# Side-chain substitutions in a minibinder against EspC

The target is EspC, an excreted virulence factor of the type VII (ESX) system from Asanoa, with the sequence: MADLGVDSAALRYSGGGVRNTAEDMSQRLAAFQSELASYGQPWGNDDLGSLIGMAYETVLDVAMDCITENLGGLAEDGAGLVGMADSYDAVEQENVAGSQAFDGRLG

The starting design is a minibinder of 66 residues: LREKLEAMTTHEIFSYVPDKLAEYIDLLAEYDASDDEEEVAKARKTRAIFSKAREQLKAFRADVPP

Here is the predicted structure of the unmutated complex.
Amino acid sequence: MADLGVDSAALRYSGGGVRNTAEDMSQRLAAFQSELASYGQPWGNDDLGSLIGMAYETVLDVAMDCITENLGGLAEDGAGLVGMADSYDAVEQENVAGSQAFDGRLG
Amino acid sequence: LREKLEAMTTHEIFSYVPDKLAEYIDLLAEYDASDDEEEVAKARKTRAIFSKAREQLKAFRADVPP
Repeated sequence: MADLGVDSAALRYSGGGVRNTAEDMSQRLAAFQSELASYGQPWGNDDLGSLIGMAYETVLDVAMDCITENLGGLAEDGAGLVGMADSYDAVEQENVAGSQAFDGRLG
Repeated sequence: LREKLEAMTTHEIFSYVPDKLAEYIDLLAEYDASDDEEEVAKARKTRAIFSKAREQLKAFRADVPP
């Protein structure tokens, strides 16, 4: 429970870092895939190179799909940590607001 | 293939793909003995592309969080 209890800023920083890293890698991966697509299929269609080229495309397509999904999940995990930090901040804000309830504020 | 890769971690996928590319590069090197200049040129271009992809994926792997 509240072993991290004081430092929602550290939690937000860590969660944001994970999210930013995952998003940055996703963008770099998309740029990489675009670069690969721009090369076309230099191996041709009807020889040993074609067989290797088809194997290459199959491996790359599936691998990129799997990596993209994993990075998306990591970005969601980072956002979840930020959300936990927001929850701690909301609790702290409620404590401060409770102390200031008589401060002549009209909502 | 999809089932195999879906069971892997991101680090494992970034290791698996460069290793497969190295295999493909080695197989394409056999075309250096071909008398067909067009086939030699295709294989060399393909090897260059696979080598570039392999190096870029290794750089990604170095940046992947554990």

The site is a largely helical, hydrophobic surface. Target residues Ile52, Tyr56, Val59, Val62 and Ile67 face the binder's first two helices, while Met25, Leu29, Phe32 and a loop bearing Pro42 and Trp43 face its third helix and tail. Charged target residues such as Arg28, Glu35 and Asp65 offer polar partners.

All structures and outcomes here are computed predictions, with no laboratory measurement behind them. Each variant is compared with its parent, the best design up to that point.

## F60M

Replacing Phe60 with methionine in binder helix 3 greatly improves the modelled interface. The phenylalanine lies against target Arg28, Leu29 and Phe32. Methionine keeps these neighbours and also reaches target Met25, while binder Pro65 gains contact with target Thr21. A flexible, unbranched side chain probably follows this surface better than a rigid ring. F60M is carried forward.

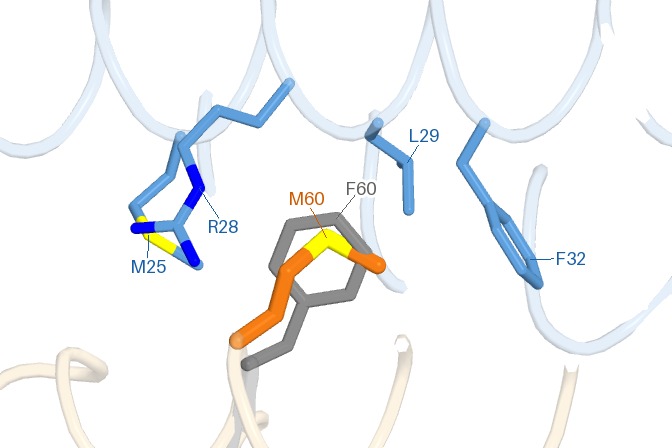
F60M, with the old side chain in gray, the new one in orange, and target Met25, Arg28, Leu29 and Phe32 in blue. Throughout, dashed lines are the polar contacts of just the one model drawn; the description keeps to bonds found in a majority of the models.

## L5F

With phenylalanine in place of Leu5 in helix 1, the binder ranks lower. The ring retains leucine's contacts with target Val62 and Ala63 and adds Cys66, but binder Phe14 separates from target Met25. The extra bulk may disturb packing elsewhere, and the parent keeps leucine.

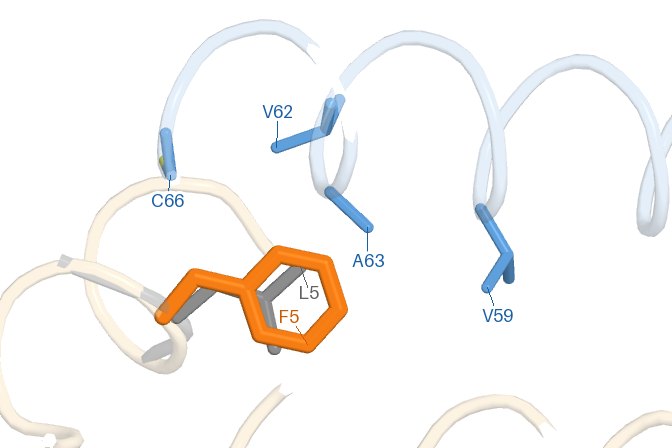
L5F beside target Val59, Val62, Ala63 and Cys66.

## Y24S

Changing Tyr24 to serine in binder helix 2 is predicted to destabilize the complex severely. Tyrosine spans target Ile52, Ala55 and Tyr56, whereas serine makes no persistent contact. Binder Val17 also loses target Leu60, and binder Thr46 loses its hydrogen bond to the backbone of target Trp43. A small polar group presumably cannot cover this hydrophobic patch, so Tyr24 stays.

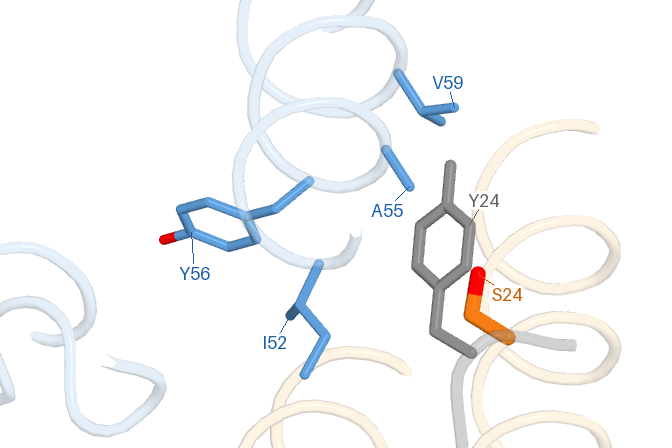
Y24S with target Ile52, Ala55, Tyr56 and Val59.

## T46I

The helix 3 variant T46I is far less likely to bind, by the model, and is discarded. Binder Thr46 both touches target Trp43 and hydrogen-bonds to its backbone. Isoleucine touches Trp43 and target Ile52 but has no hydroxyl for that bond. Although binder Lys42 picks up a backbone bond to Trp43, binder Tyr24 loses target Ile52 and Tyr56, and binder Leu1 loses target Val62. The small polar threonine may help seat the whole binder.

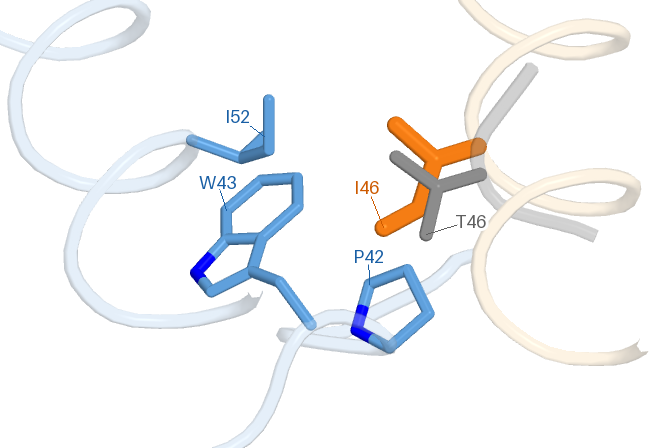
T46I near target Pro42, Trp43 and Ile52.

## Q56E

Glutamate in place of Gln56, in binder helix 3, leaves the ranking essentially unchanged. Contact with target Phe32 persists, while a hydrogen bond to target Glu35 gives way to a close approach of two negative charges. That apparent penalty has little effect, perhaps because the similar shape preserves the packing. The parent is retained.

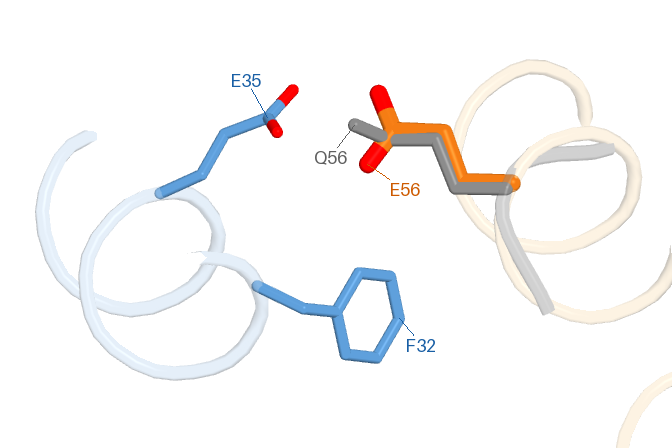
Q56E opposite target Phe32 and Glu35.

## L27Y

The modelled interface deteriorates when Leu27 of binder helix 2 becomes tyrosine. The new ring keeps target Ile52 and adds Leu51, and binder Lys20 meets target Val59. However, binder Tyr24 loses Ile52 and binder Val17 loses target Leu60. The larger residue may gain its contact at its neighbours' expense. Leucine remains.

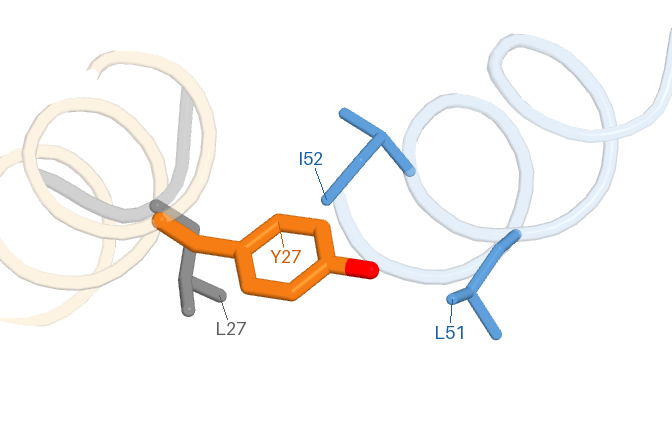
L27Y alongside target Leu51 and Ile52.

## L21W

Tryptophan at binder position 21, also in helix 2, ranks lower than the parent's leucine and is not kept. Leucine contacts target Tyr56, and the indole extends to Phe32 and Leu60 as well. Other contacts form, but binder Phe14 and Val17 lose target Met25 and Leu60, respectively. Crowding is a plausible cause: touching more of the target need not mean fitting it better.

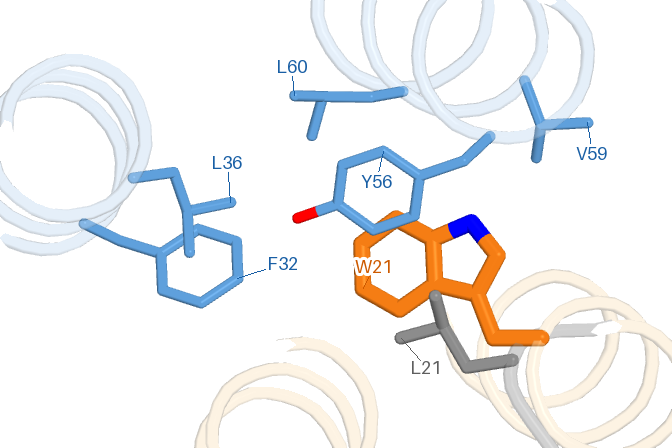
L21W among target Phe32, Leu36, Tyr56, Val59 and Leu60.

## K42R

Exchanging Lys42 for arginine in binder helix 3 is predicted to stabilize the complex. Either side chain only grazes the target loop at Pro42, Trp43, Gly44 and Asp46, so its own contacts do not explain the gain. Elsewhere, binder Tyr31 gains a hydrogen bond to target Asp46, binder Thr46 gains one to the backbone of target Pro42, and binder Lys20 meets target Val59. The benefit may therefore be indirect. K42R joins F60M in the parent.

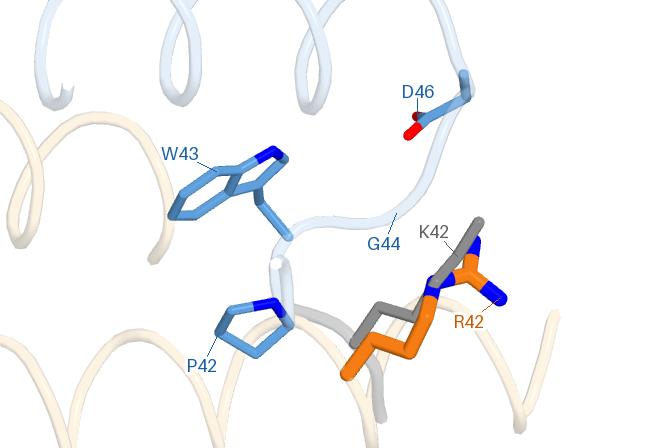
K42R by target Pro42, Trp43, Gly44 and Asp46.

## F50A

Cutting Phe50 in helix 3 back to alanine makes the binder far less likely to bind, by the model. In the parent, the ring rests against target Trp43 and Tyr56. The variant cannot be placed reliably on the target, so its contacts cannot be described. The ring probably serves as a central anchor, and it is retained.

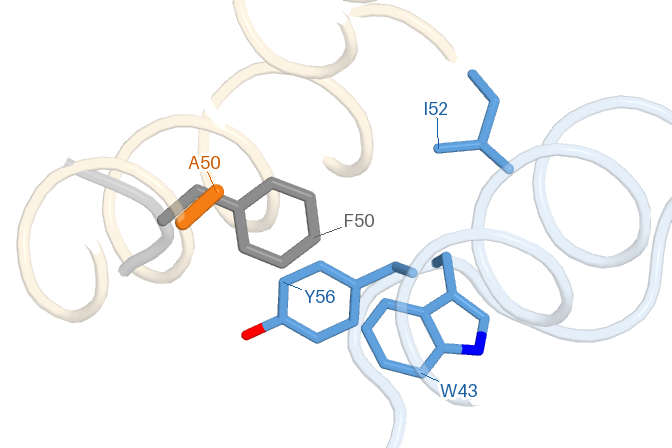
F50A with target Trp43, Ile52 and Tyr56.

## E6R

The charge reversal E6R, in binder helix 1, ranks about level with the parent. Glutamate only brushes target Cys66, whereas arginine forms a salt bridge with target Glu69. Ion pairs at the edge of an interface compete with water, which may be why this one adds little. It is not adopted.

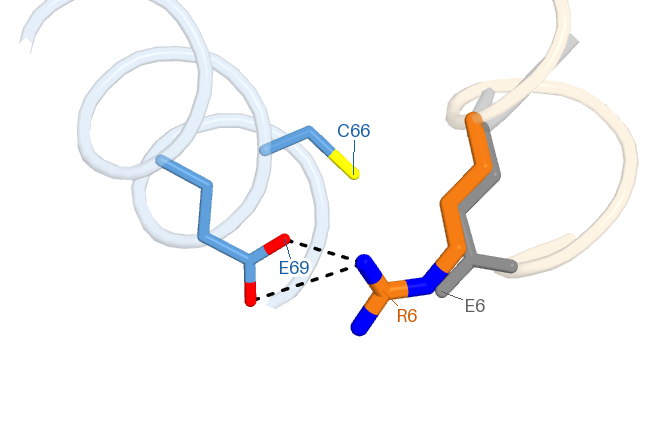
E6R near target Cys66 and Glu69.

## F50I

Isoleucine in place of binder Phe50 is predicted to destabilize the complex. It still reaches target Tyr56 but no longer Trp43. Among other shifts, binder Tyr31 loses its hydrogen bond to target Asp46. Together with the more damaging alanine, this suggests that an aliphatic side chain only partly replaces the broad aromatic ring. Phenylalanine stays.

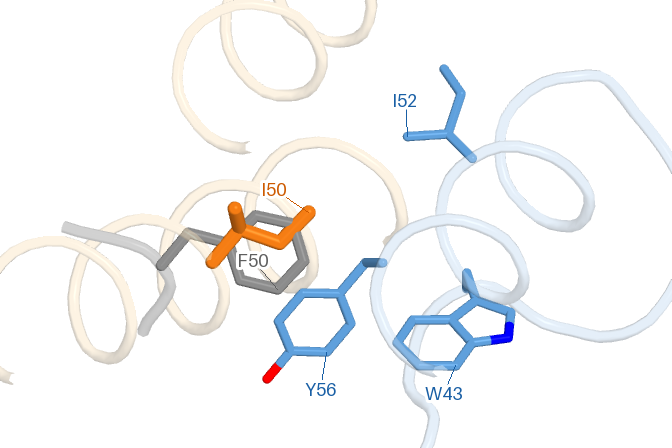
F50I beside target Trp43, Ile52 and Tyr56.

## A53Y

When Ala53 of binder helix 3 becomes tyrosine, the modelled interface deteriorates sharply. Alanine touches target Phe32, while tyrosine also meets Leu36, Tyr39 and Tyr56, and binder Met60 loses target Leu29. The likely reading is that a space suited to a methyl group cannot take a ring without strain. The substitution is dropped.

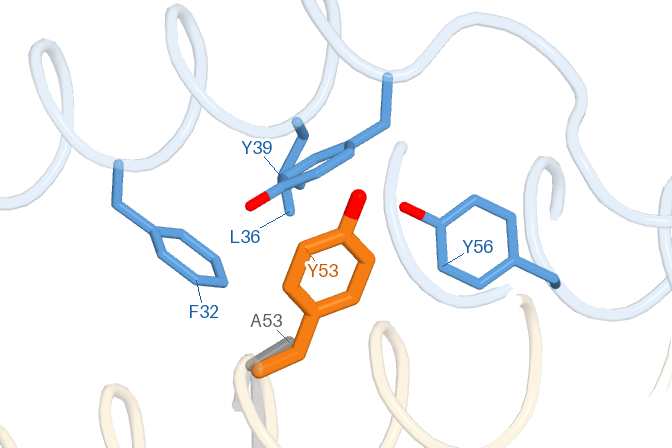
A53Y among target Phe32, Leu36, Tyr39 and Tyr56.

## D63F

With phenylalanine replacing Asp63 at the end of helix 3, the binder is about as likely to bind as before, by the model. The salt bridge to target Arg28 disappears, and the ring only skims Met25 and Arg28. Binder Pro65 also leaves target Thr21 and Leu74. These peripheral contacts appear to matter little, and the parent stands.

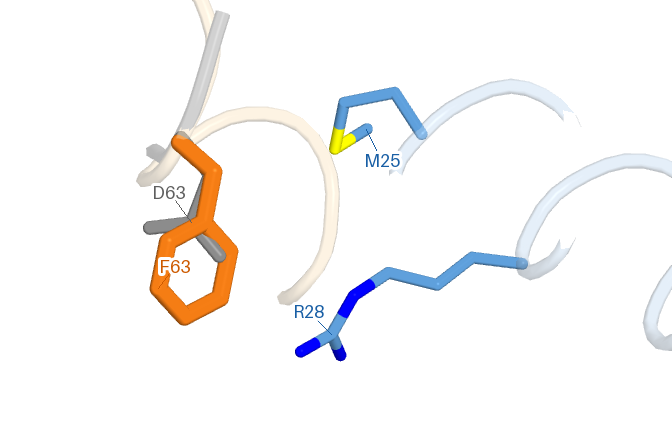
D63F next to target Met25 and Arg28.

## K20V

The helix 2 substitution K20V ranks lower and is set aside. Both lysine and valine contact target Val59. Binder Arg42 gains a salt bridge with target Asp46, but binder Thr46 loses its packing and backbone hydrogen bond with target Pro42. Valine is β-branched and less suited to helices, so it may subtly alter how the binder sits.

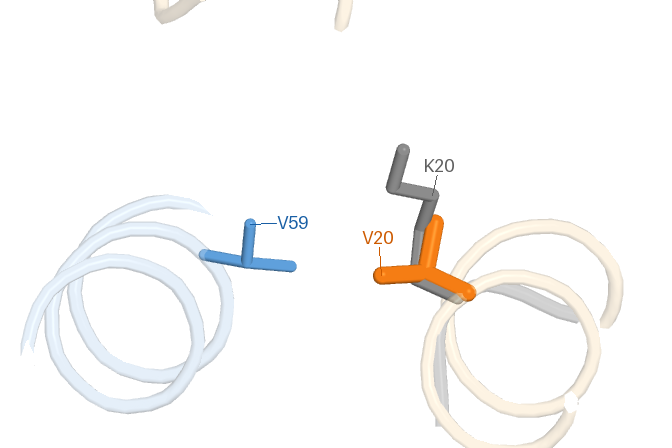
K20V with target Val59.

## E30N

Changing Glu30 to asparagine in binder helix 2 makes no appreciable difference to the modelled interface. Glutamate scarcely reaches target Leu48, and asparagine has no consistent partner. The position seems to lie outside the working interface, and the parent keeps glutamate.

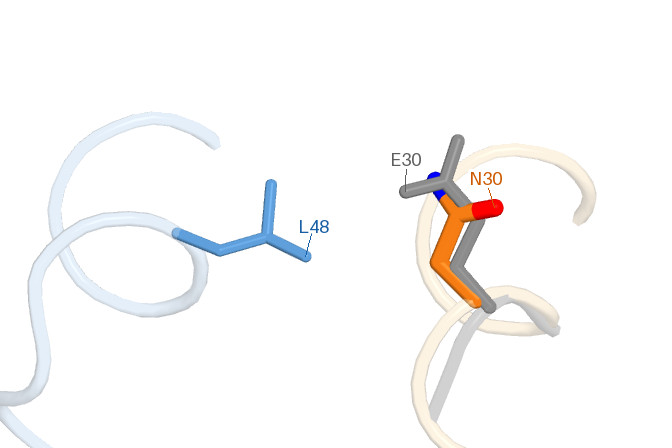
E30N near target Leu48.

## K45E

Reversing the charge of Lys45, in binder helix 3, is predicted to destabilize the complex. Glutamate makes fuller contact with target Pro42 than lysine does, so local packing does not explain the loss. Added negative charge may be unwelcome near the target's Asp46 and Asp47. Binder Glu6 also comes close to the like-charged target Glu69. Lysine is kept.

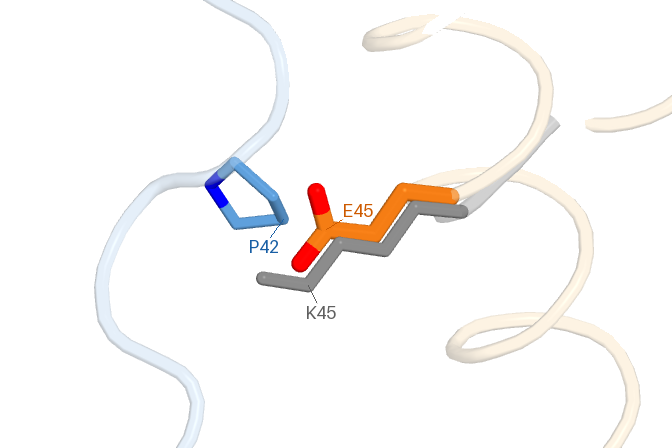
K45E beside target Pro42.

## Q56R

Arginine in place of binder Gln56 ranks lower than the parent. It maintains contact with target Phe32 and turns the hydrogen bond with Glu35 into a salt bridge, while binder Lys20 loses target Val59. Since glutamate is tolerated here, side-chain size may matter more than complementary charge. The parent is unchanged.

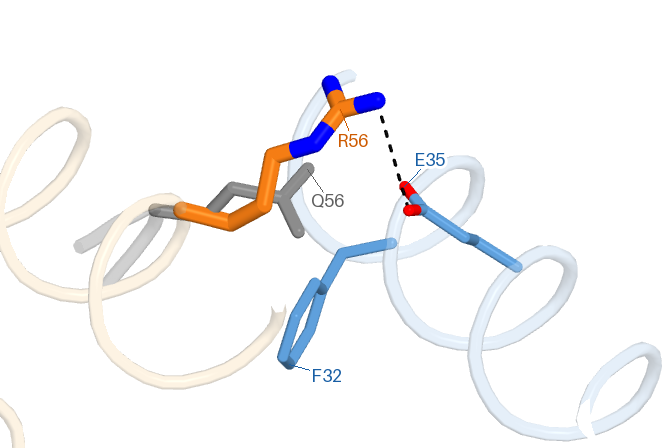
Q56R opposite target Phe32 and Glu35.

## Q56H

Histidine at the same position makes the binder less likely to bind, by the model. Like glutamine, it touches target Phe32 and hydrogen-bonds to Glu35, so the local contacts offer no explanation. As with arginine, binder Lys20 loses target Val59, hinting that a bulkier residue shifts the fit. Glutamine remains.

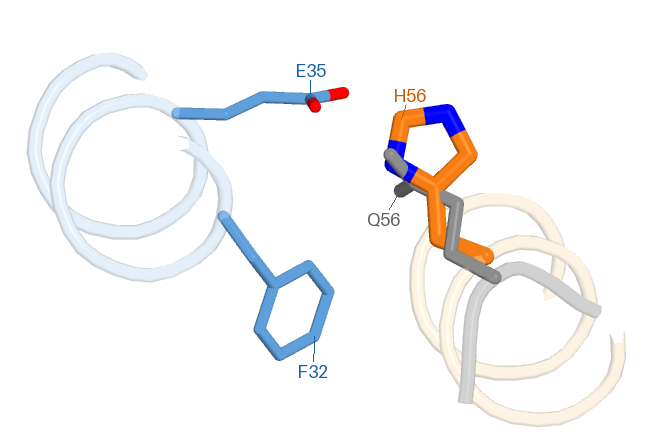
Q56H with target Phe32 and Glu35.

## The design with F60M and K42R

The best design overall carries F60M and K42R. It ranks far higher than the starting design, and its interface is predicted with confidence.

Its sequence is: LREKLEAMTTHEIFSYVPDKLAEYIDLLAEYDASDDEEEVARARKTRAIFSKAREQLKAMRADVPP

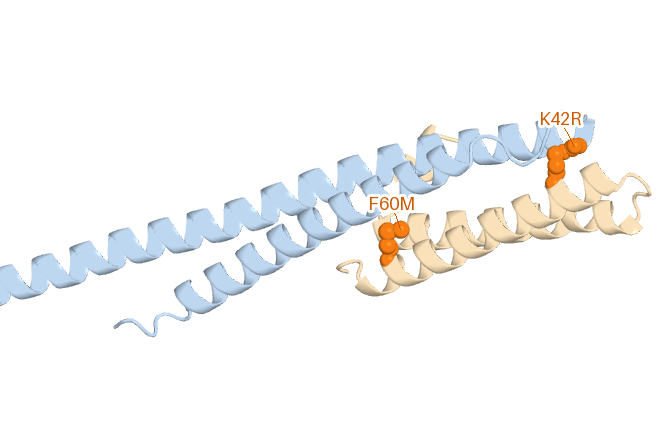
The final complex, with the target in pale blue, the binder in pale orange, and the F60M and K42R side chains as orange spheres.

## What this target wants from a binder

The predictions favor a hydrophobic core built on aromatic binder residues: Tyr24 across target Ile52, Ala55 and Tyr56, and Phe50 against target Trp43 and Tyr56. Around them, fit appears to count for more than bulk. Flexible methionine is preferred to phenylalanine at binder position 60, leucine to larger rings at 5, 21 and 27, and alanine to tyrosine at 53, opposite target Phe32.

At the target loop from Pro42 to Asp46, the predictions favor polar binder residues: threonine at 46 to bond with the backbone, arginine at 42, and lysine over glutamate at 45. Elsewhere in the binder, lysine is preferred to valine at 20, and position 56 suits a side chain shaped like glutamine.

The changes to avoid, by the model, are shrinking the aromatic anchors, enlarging the snug hydrophobic positions, and exchanging the hydroxyl of binder Thr46 for hydrocarbon. The substitutions tried at peripheral binder positions 6, 30 and 63 have little effect, and an added salt bridge or contact does not by itself predict stronger binding.